# Side-chain edits in an antibody Fv designed against Pseudomonas RNA pyrophosphohydrolase

The target is RNA pyrophosphohydrolase from Pseudomonas, possibly a single domain of the protein. The site consists largely of strands, bordered by loops and helices, and mixes hydrophobic with polar and charged side chains.

Target sequence: MPGSAKLRARATVICLREGNVLLVRKSGGKWNFPGGAIEQGELPVQAAAREMSEETGLDCEALLELCTLEEGSVLHHIFTTQLFEGAKPAPGNEIVACKWVKRVALKKTQLNPSASALMARALPALMA

Starting Fv: VH: EVQLVESGGGLVQPGGSLRLSCAASGFTLSDYAIHWVRQAPGKGLEWVASILANVGYISYADSVKGRFTISADTSKNTAYLQMNSLRAEDTAVYYCARLLLQVVNPKRKLRAYWGQGTLVTVSS VL: DIQMTQSPSSLSASVGDRVTITCRASQSIYDNLAWYQQKPGKAPKLLIYSASYLQSGVPSRFSGSRSGTDFTLTISSLQPEDFATYYCQQSYGFPLTFGQGTKVEIK

Predicted structure:
Amino acid sequence: MPGSAKLRARATVICLREGNVLLVRKSGGKWNFPGGAIEQGELPVQAAAREMSEETGLDCEALLELCTLEEGSVLHHIFTTQLFEGAKPAPGNEIVACKWVKRVALKKTQLNPSASALMARALPALMA
Amino acid sequence: EVQLVESGGGLVQPGGSLRLSCAASGFTLSDYAIHWVRQAPGKGLEWVASILANVGYISYADSVKGRFTISADTSKNTAYLQMNSLRAEDTAVYYCARLLLQVVNPKRKLRAYWGQGTLVTVSS
Amino acid sequence: DIQMTQSPSSLSASVGDRVTITCRASQSIYDNLAWYQQKPGKAPKLLIYSASYLQSGVPSRFSGSRSGTDFTLTISSLQPEDFATYYCQQSYGFPLTFGQGTKVEIK
């Protein structure tokens, strides 16, 4: 069928504050951006906010969709967020750790391969 | 509290250049999308450009692409609009604003912030 | 691009009248619409966000609603200080777009 064939949809949040990027990690896994599958009946922006809350405990004020990216059979919705003042992350759900990593240190960080690909293709300035 | 203060407007000839500044106070500018919105005399509001400095995101209205450049200096908490190849139709009051995007928690107190505006007149 | 078609372009009404201003989006924007009031020589002031949420400090005579891609700003009982121009603005995505505005004049 057409090039717009049904894709699985995921929301990914690039949370950047004062030159630091928020990363999360599951037990036994590599670092990734907060995010996850968009649920039935859920808008991409709602999924982004929900995943931020579930994985980091952070309450988003508003979000901006920066781009979408097709990777394999998945459509990735890439967001950034505006956090309320004084927001501090705490691991939740399946997440065992959260950390702020300086942009310049992202190259040295053991990122999930899909996270690395999304950064390189969607936001190359962030990896520079 | 939160303030946005524009400066740099004035009279300029067609084809000329001007740089507008938007000094922010009461919040970290690079953490929010900052917008330039203009209003020609007697006309409505027109979005011009936006920047979210923390992620390097920039967007322009088609009417200004290639002529205007939006930027930010995080150490000065200031956004800029460099306007080149100015035309008569660029004559307007230019506002710097922090606007609401896709709100996900509407029950919280949310605010839009606008500066006072700075007038740019492009005339021979 | 998302176009916002605002009507009417102007109206005159008496104090106490119910006033209705409409905006239609050229595509679904869900609840991502704001209403602004602008008085001469001043920056716009936010009245309503997310289609129907009243900004703090705005009188309760102002309200907003959505039906599909049609959005309505209502002033239930017009007051002399409501003389102004009103704009809708979609906040769904770029390019950000405004309606052309509605000038409200008090008889």
């Amino acid at each position: 069928m057409p090039g717009s064939a049904k894709l699985r949809a995921r929301a990914t949040v690039i949370c950047l504050r004062e030159g630091n990027v928020l990363l999360v990690r599951k037990s036994g896994g590599k670092w990734n951006f907060p995010g996850g599958a968009i649920e039935q009946g859920e808008l991409p922006v709602q999924a982004a906010a929900r995943e931020m809350s579930e994985e980091t405990g952070l309450d988003c004020e508003a979000l901006l969709e920066l781009c979408t990216l097709e990777e394999g059979s998945v459509l990735h919705h890439i967001f950034t967020t505006q956090l309320f003042e004084g927001a501090k992350p705490a691991p939740g759900n399946e997440i065992v750790a959260c950390k702020w990593v300086k942009r310049v240190a992202l190259k040295k960080t053991q990122l999930n391969p899909s996270a690395s690909a999304l950064m390189a293709r969607a936001l190359p300035a962030l990896m520079a | 509290e939160v303030q946005l203060v524009e400066s740099g407007g004035g009279l300029v000839q067609p084809g000329g250049s001007l740089r507008l500044s938007c000094a922010a106070s009461g919040f970290t500018l690079s953490d929010y999308a900052i917008h330039w919105v203009r209003q020609a005399p007697g006309k409505g509001l027109e979005w011009v450009a936006s920047i979210l400095a923390n992620v390097g995101y920039i967007s322009y209205a088609d009417s200004v692409k290639g002529r205007f450049t939006i930027s930010a200096d995080t150490s000065k908490n200031t956004a800029y609009l460099q306007m080149n190849s100015l035309r008569a139709e660029d004559t307007a009051v230019y506002y710097c604003a922090r606007l609401l995007l896709q709100v996900v928690n509407p029950k919280r107190k949310l605010r839009a912030y606008w500066g006072q505006g700075t007038l740019v007149t492009v005339s021979s | 691009d998302i176009q916002m078609t605002q009507s009417p372009s102007s109206l005159s009404a008496s104090v106490g009248d119910r006033v209705t201003i409409t905006c239609r989006a050229s595509q679904s924007i869900y609840d991502n619409l704001a209403w602004y009031q602008q008085k001469p020589g001043k920056a716009p002031k936010l009245l309503i966000y997310s289609a129907s949420y009243l900004q703090s400090g705005v009188p309760s005579r102002f309200s907003g609603s959505r039906s599909g891609t049609d959005f309505t700003l209502t002033i239930s009982s017009l007051q002399p200080e409501d003389f102004a121009t009103y704009y809708c603005q979609q906040s769904y995505g770029f390019p950000l777009t405004f309606g052309q505005g509605t000038k409200v004049e008090i008889k």

Binder residues are labelled heavy or light, and numbering is sequential along each chain rather than following an antibody scheme. All structures and binding outcomes are computed, and none is measured. Each candidate is made from, and compared with, the best design so far, called the incumbent.

## Heavy Leu101 to Ile

Heavy Leu101, in CDR-H3, rests against target Leu64. Ile here makes for a binder of about the same predicted strength, and the incumbent stays. Ile only grazes target Ala62, Leu63 and Leu64, while heavy Val104 gains a backbone hydrogen bond to target Glu61. Gains and losses across the interface may cancel.

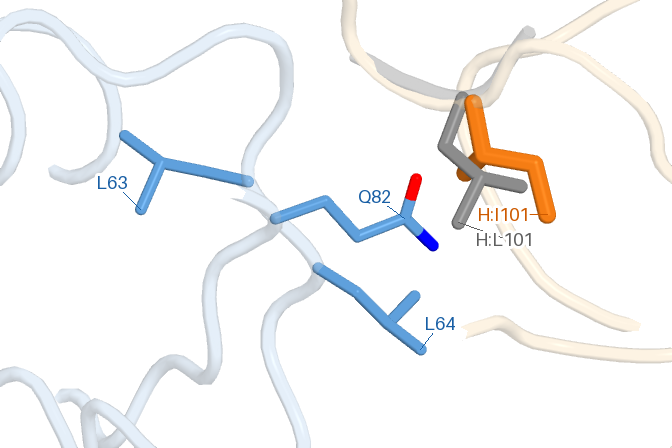
Heavy Leu101 to Ile beside target Leu63, Leu64 and Gln82, with the old side chain gray, the new one orange and target residues blue. These views use one predicted model apiece and draw its polar contacts as dashes; the text follows the consensus of the predictions, so the two can differ.

## Heavy Gln102 to Arg

Heavy Gln102, in CDR-H3, contacts target Val45 and forms a backbone hydrogen bond with target Leu63. With Arg swapped in, the binder ends up weaker in prediction, and the edit is dropped. Arg keeps the backbone bond and adds a salt bridge to target Glu65, but both it and heavy Val104 lose the packing against target Val45. The new charge pair apparently does not repay the cost of accommodating Arg.

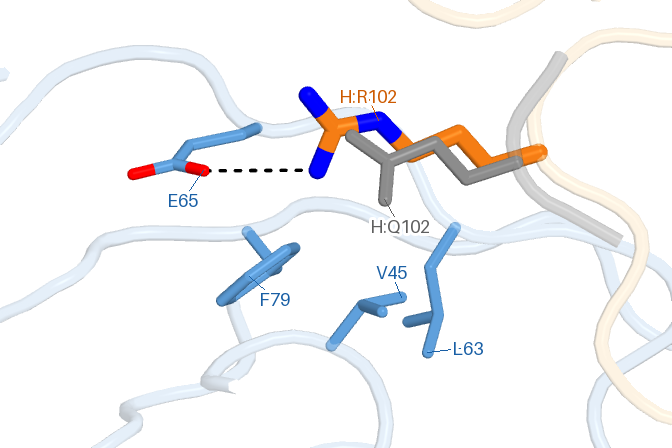
Heavy Gln102 to Arg, with target Val45, Leu63, Glu65 and Phe79.

## Heavy Asp31 to Glu and heavy Tyr57 to Thr

Heavy Asp31 (CDR-H1) lies against target Arg17 in a salt bridge, and heavy Tyr57 (CDR-H2) covers target Leu64 and Leu66. When Glu and Thr replace them, predicted affinity falls, so neither is kept. Glu trades the salt bridge for a hydrogen bond to the backbone of target Glu18, close to that residue's like charge. Thr scarcely reaches target Leu66. Either charge repulsion or lost packing could be responsible.

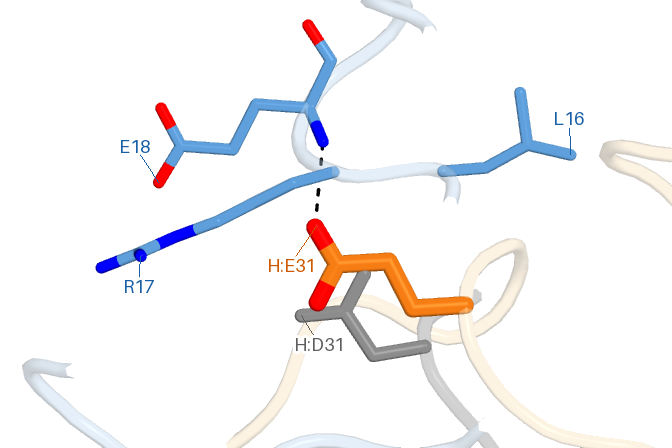
Heavy Asp31 to Glu, with target Leu16, Arg17 and Glu18.

## Heavy Tyr32 to His and heavy Leu110 to Pro

Heavy Tyr32 (CDR-H1) leans on target Gln82, and heavy Leu110 (CDR-H3) on target Glu61 and Phe84. The modeled complex suggests that His and Pro together leave binding essentially unchanged, and the incumbent stands. His only brushes target Gln82 and Glu85, while Pro retains target Glu61 but not Phe84. The lost packing may contribute little in this design.

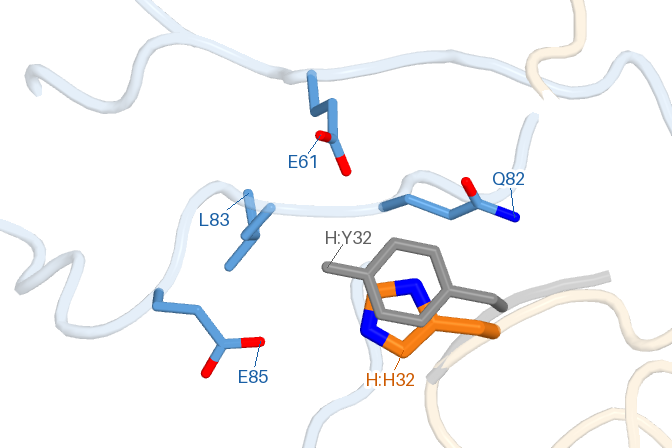
Heavy Tyr32 to His, with target Glu61, Gln82, Leu83 and Glu85.

## Heavy Gln102 to Leu

Leu replaces the polar heavy Gln102, which touches target Val45 and bonds to the backbone of target Leu63. Relative to the incumbent, this candidate is predicted to bind worse and is set aside. Leu preserves both interactions and adds packing against target Leu63. Heavy Val104 loses target Val45, but that also happens in neutral candidates, so the contacts do not explain the decline.

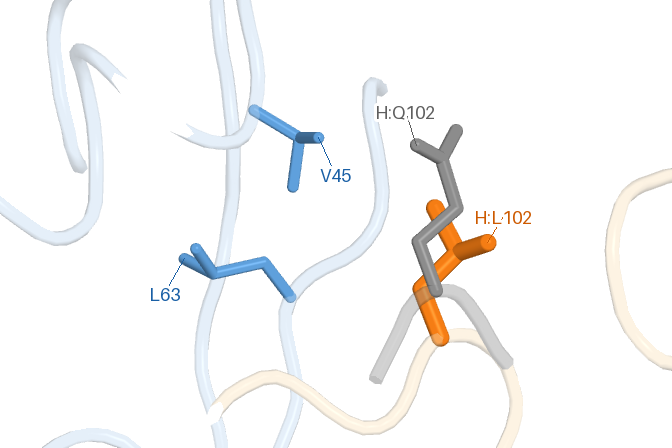
Heavy Gln102 to Leu, with target Val45 and Leu63.

## Heavy Val103 to Leu

Heavy Val103, in CDR-H3, makes only glancing contact with target Glu61 and Ala62. Computed affinity following the edit to Leu turns out lower, and Val stays. Leu engages the target no more closely, while packing is lost between heavy Asp31 and target Arg17 and between heavy Leu110 and target Phe84. The β-branched Val may help set the loop's shape.

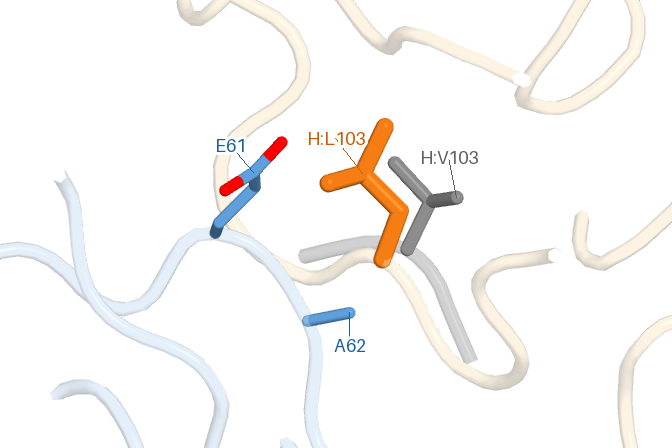
Heavy Val103 to Leu, with target Glu61 and Ala62.

## Heavy Val104 to Arg

Heavy Val104, in CDR-H3, sits among target Val45, Ala49, Cys60 and Leu63. Arg here makes for a far worse binder in prediction and is discarded. The model cannot place Arg reliably, so its contacts are unknown. A long, charged side chain is probably ill suited to this compact hydrophobic patch.

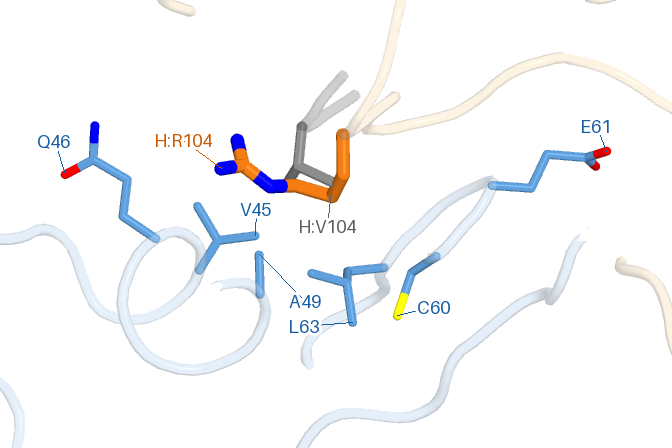
Heavy Val104 to Arg, with target Val45, Ala49, Cys60 and Leu63 among the residues drawn.

## Heavy Leu52 to Trp

Heavy Leu52, in CDR-H2, meets target Thr80. With Trp swapped in, the candidate is expected to bind much like the incumbent, which is retained. The indole spreads over target Leu64, Thr80, Thr81 and Gln82, but heavy Asn54 loses target Leu16 and heavy Tyr57 loses target Leu66. The larger ring seems to gain contact at its neighbors' expense.

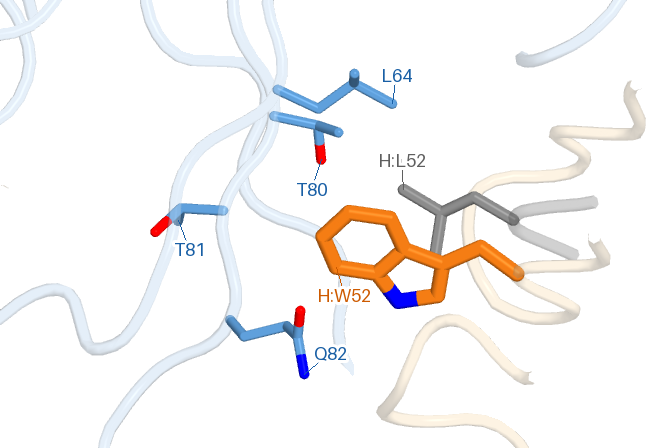
Heavy Leu52 to Trp, with target Leu64, Thr80, Thr81 and Gln82.

## Heavy Leu101 to Phe

Heavy Leu101 has target Leu64 as its packing partner. When Phe is put in its place, predicted affinity rises, and this candidate becomes the incumbent. Phe keeps the same partner, although some contacts lapse elsewhere, including a salt bridge from heavy Arg108 to target Asp59. A flat ring may cover target Leu64 better than either Leu or Ile.

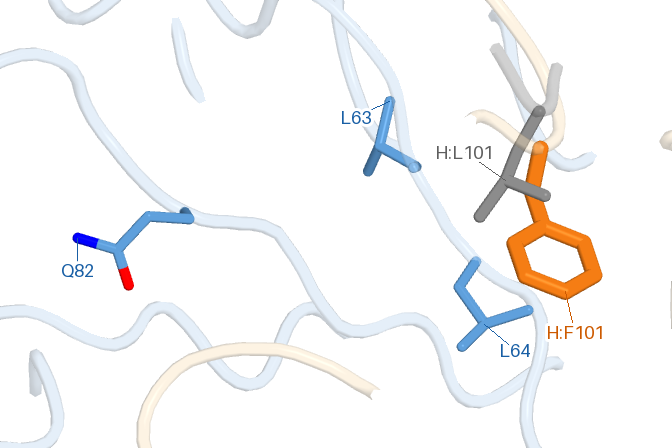
Heavy Leu101 to Phe, with target Leu63, Leu64 and Gln82.

## Heavy Ala33 to Val

Heavy Ala33, in CDR-H1, only just reaches target Leu64. The modeled complex suggests that Val does not appreciably change binding, so the edit is not carried forward. Val does settle against target Leu64, and heavy Val55 picks up target Leu126, but the extra packing appears to bring no net benefit.

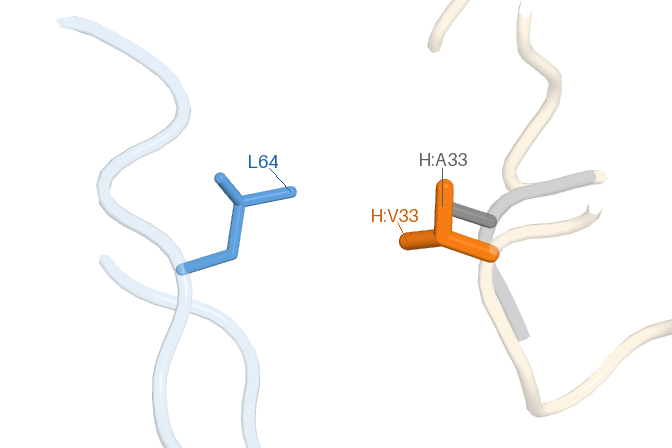
Heavy Ala33 to Val, with target Leu64.

## Heavy Val104 to Arg alongside heavy Phe101

In the incumbent, heavy Val104 contacts target Val45, Ala49, Cys60 and Leu63 and forms a backbone hydrogen bond with target Glu61. Relative to that design, the Arg candidate is predicted to bind far worse and is rejected. Arg can now be placed, and it keeps all these interactions except that with target Val45. The likely penalty is crowding and desolvating a charged group in nonpolar surroundings.

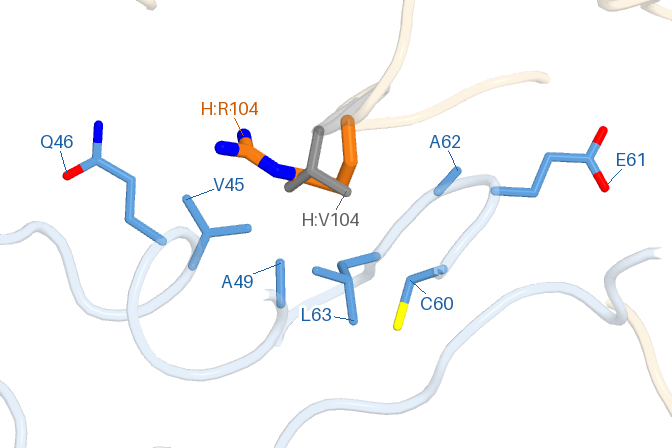
Heavy Val104 to Arg, with target residues including Val45, Ala49, Cys60, Glu61 and Leu63.

## Heavy Asp31 to Thr

Heavy Asp31 now rests on target Arg17 and hydrogen-bonds to the backbone of target Glu18, near its negative charge. Predicted affinity following the edit to Thr turns out lower, so Asp remains. Thr gives up these contacts and merely skims target Gln82. Relief from repulsion seemingly does not offset losing hold of this edge of the site.

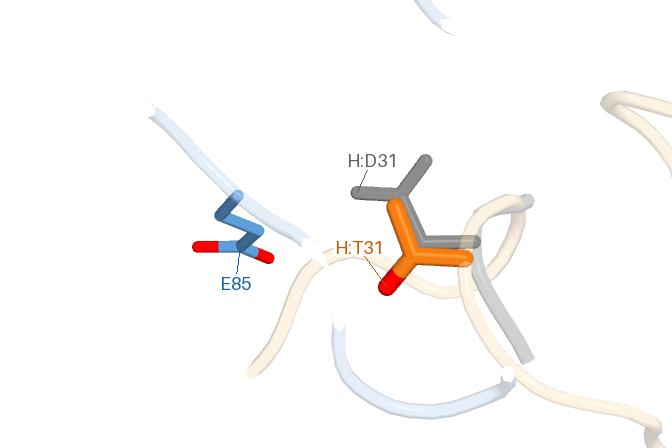
Heavy Asp31 to Thr, with target Glu85 and the old binder overlaid on the new pose.

## Heavy Tyr32 to Arg and heavy Tyr57 to Arg

Heavy Tyr32 lies against target Gln82, and heavy Tyr57 against target Leu66. Arg at both positions makes for a better predicted binder, which becomes the incumbent. Heavy Arg32 keeps the packing, forms a salt bridge with target Glu61, and hydrogen-bonds to target Gln82 and the backbone of target Leu83. Heavy Arg57 has only marginal contact with target Leu64, Glu65 and Leu66. The polar network is a plausible source of the gain, but packing also shifts elsewhere, and neither edit is tested alone.

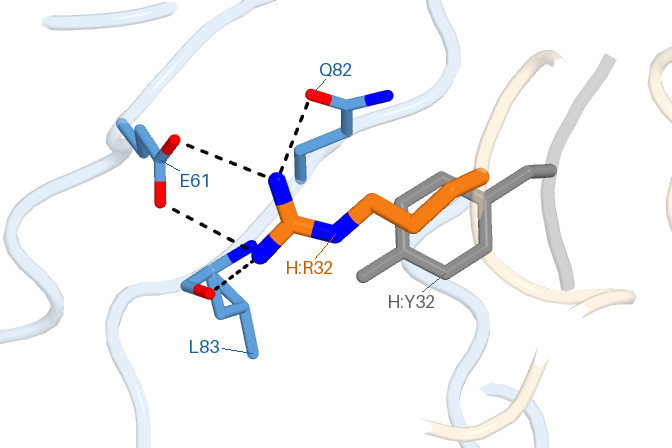
Heavy Tyr32 to Arg, with target Glu61, Gln82 and Leu83.

## Heavy Arg32 to Leu and light Tyr30 to Phe

Heavy Arg32 links target Glu61, Gln82 and Leu83, while light Tyr30 (CDR-L1) contacts target Leu43. With Leu and Phe swapped in, the binder ends up far weaker in the model, and both edits are dropped. Phe still meets target Leu43, but Leu loses the polar network and hardly reaches target Gln82. Nearby, heavy Thr28 and Asp31 lose contacts with the target's Arg17–Glu18 segment. Heavy Arg98 and Arg111 engage target Glu61 without rescuing the candidate. Removing heavy Arg32 is the likelier cause, although the lost light-chain hydroxyl may also matter.

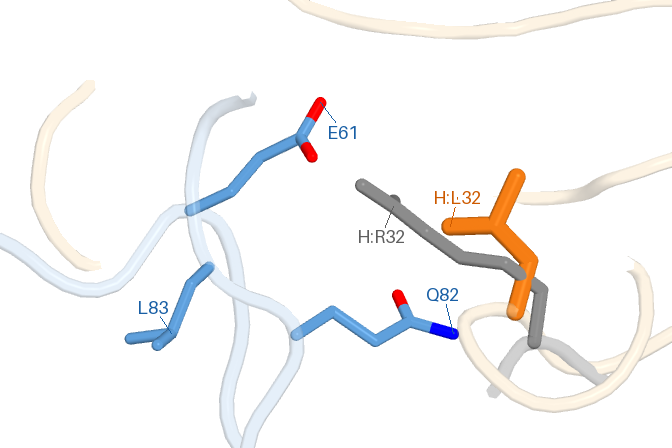
Heavy Arg32 to Leu, with target Glu61, Gln82 and Leu83.

## Heavy Ala33 to Val alongside heavy Arg32 and Arg57

Heavy Ala33 now lightly touches target Gln82. When Val is put into this background, predicted affinity rises, and the edit is kept. Val only grazes target Leu64 and Gln82, so its direct contacts do not account for the gain. Because the same edit is neutral before the arginines arrive, it may act by supporting the conformation of the altered loops.

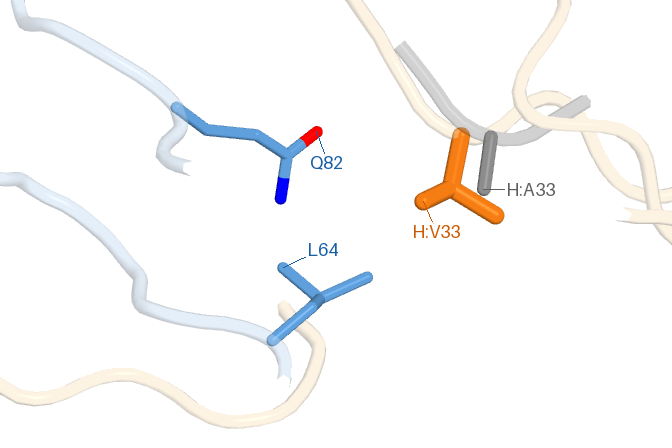
Heavy Ala33 to Val, with target Leu64 and Gln82.

## The combined edits

The best design carries heavy Tyr32 to Arg, Ala33 to Val, Tyr57 to Arg and Leu101 to Phe. It is predicted to bind far better than the starting Fv, and its interface is modeled with confidence.

Final Fv: VH: EVQLVESGGGLVQPGGSLRLSCAASGFTLSDRVIHWVRQAPGKGLEWVASILANVGRISYADSVKGRFTISADTSKNTAYLQMNSLRAEDTAVYYCARLLFQVVNPKRKLRAYWGQGTLVTVSS VL: DIQMTQSPSSLSASVGDRVTITCRASQSIYDNLAWYQQKPGKAPKLLIYSASYLQSGVPSRFSGSRSGTDFTLTISSLQPEDFATYYCQQSYGFPLTFGQGTKVEIK

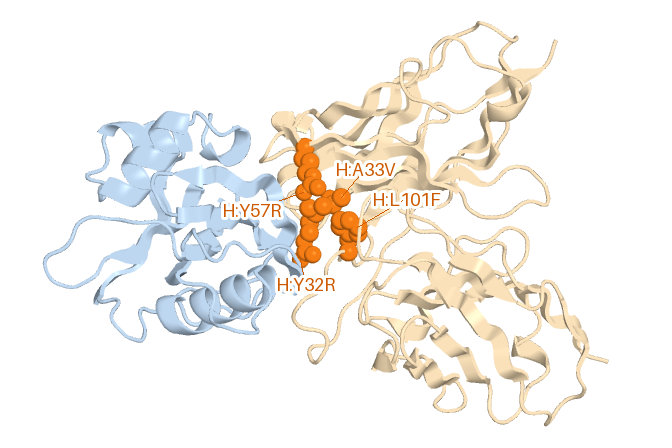
The whole final complex, with the target pale blue, the binder pale orange and side chains that differ from the start as orange spheres.

## What the predictions favor

The predictions favor an interface carried by the heavy chain, with CDR-H3 running along a target strand. Heavy Gln102 pairs backbone to backbone with target Leu63, as heavy Val104 and Asn105 do with target Glu61. Among the side chains tried, this loop does best with an aromatic ring at heavy 101 over target Leu64, Gln at heavy 102, and compact Val at heavy 103 and 104.

In CDR-H1, the favored chemistry complements the target's charges: heavy Asp31 beside target Arg17, and heavy Arg32 reaching target Glu61, Gln82 and Leu83. Heavy Arg57, which bonds to the backbone of target Glu65 in the final model, has no separately established benefit. Heavy Val33 helps only in the background containing both arginines.

The predictions argue most strongly against Arg at heavy 104 and, with the caveat of a paired edit, against Leu at heavy 32. They also disfavor Arg or Leu at heavy 102, Leu at heavy 103 and Thr at heavy 31. An added salt bridge or a broader contact surface does not by itself ensure tighter predicted binding to this target.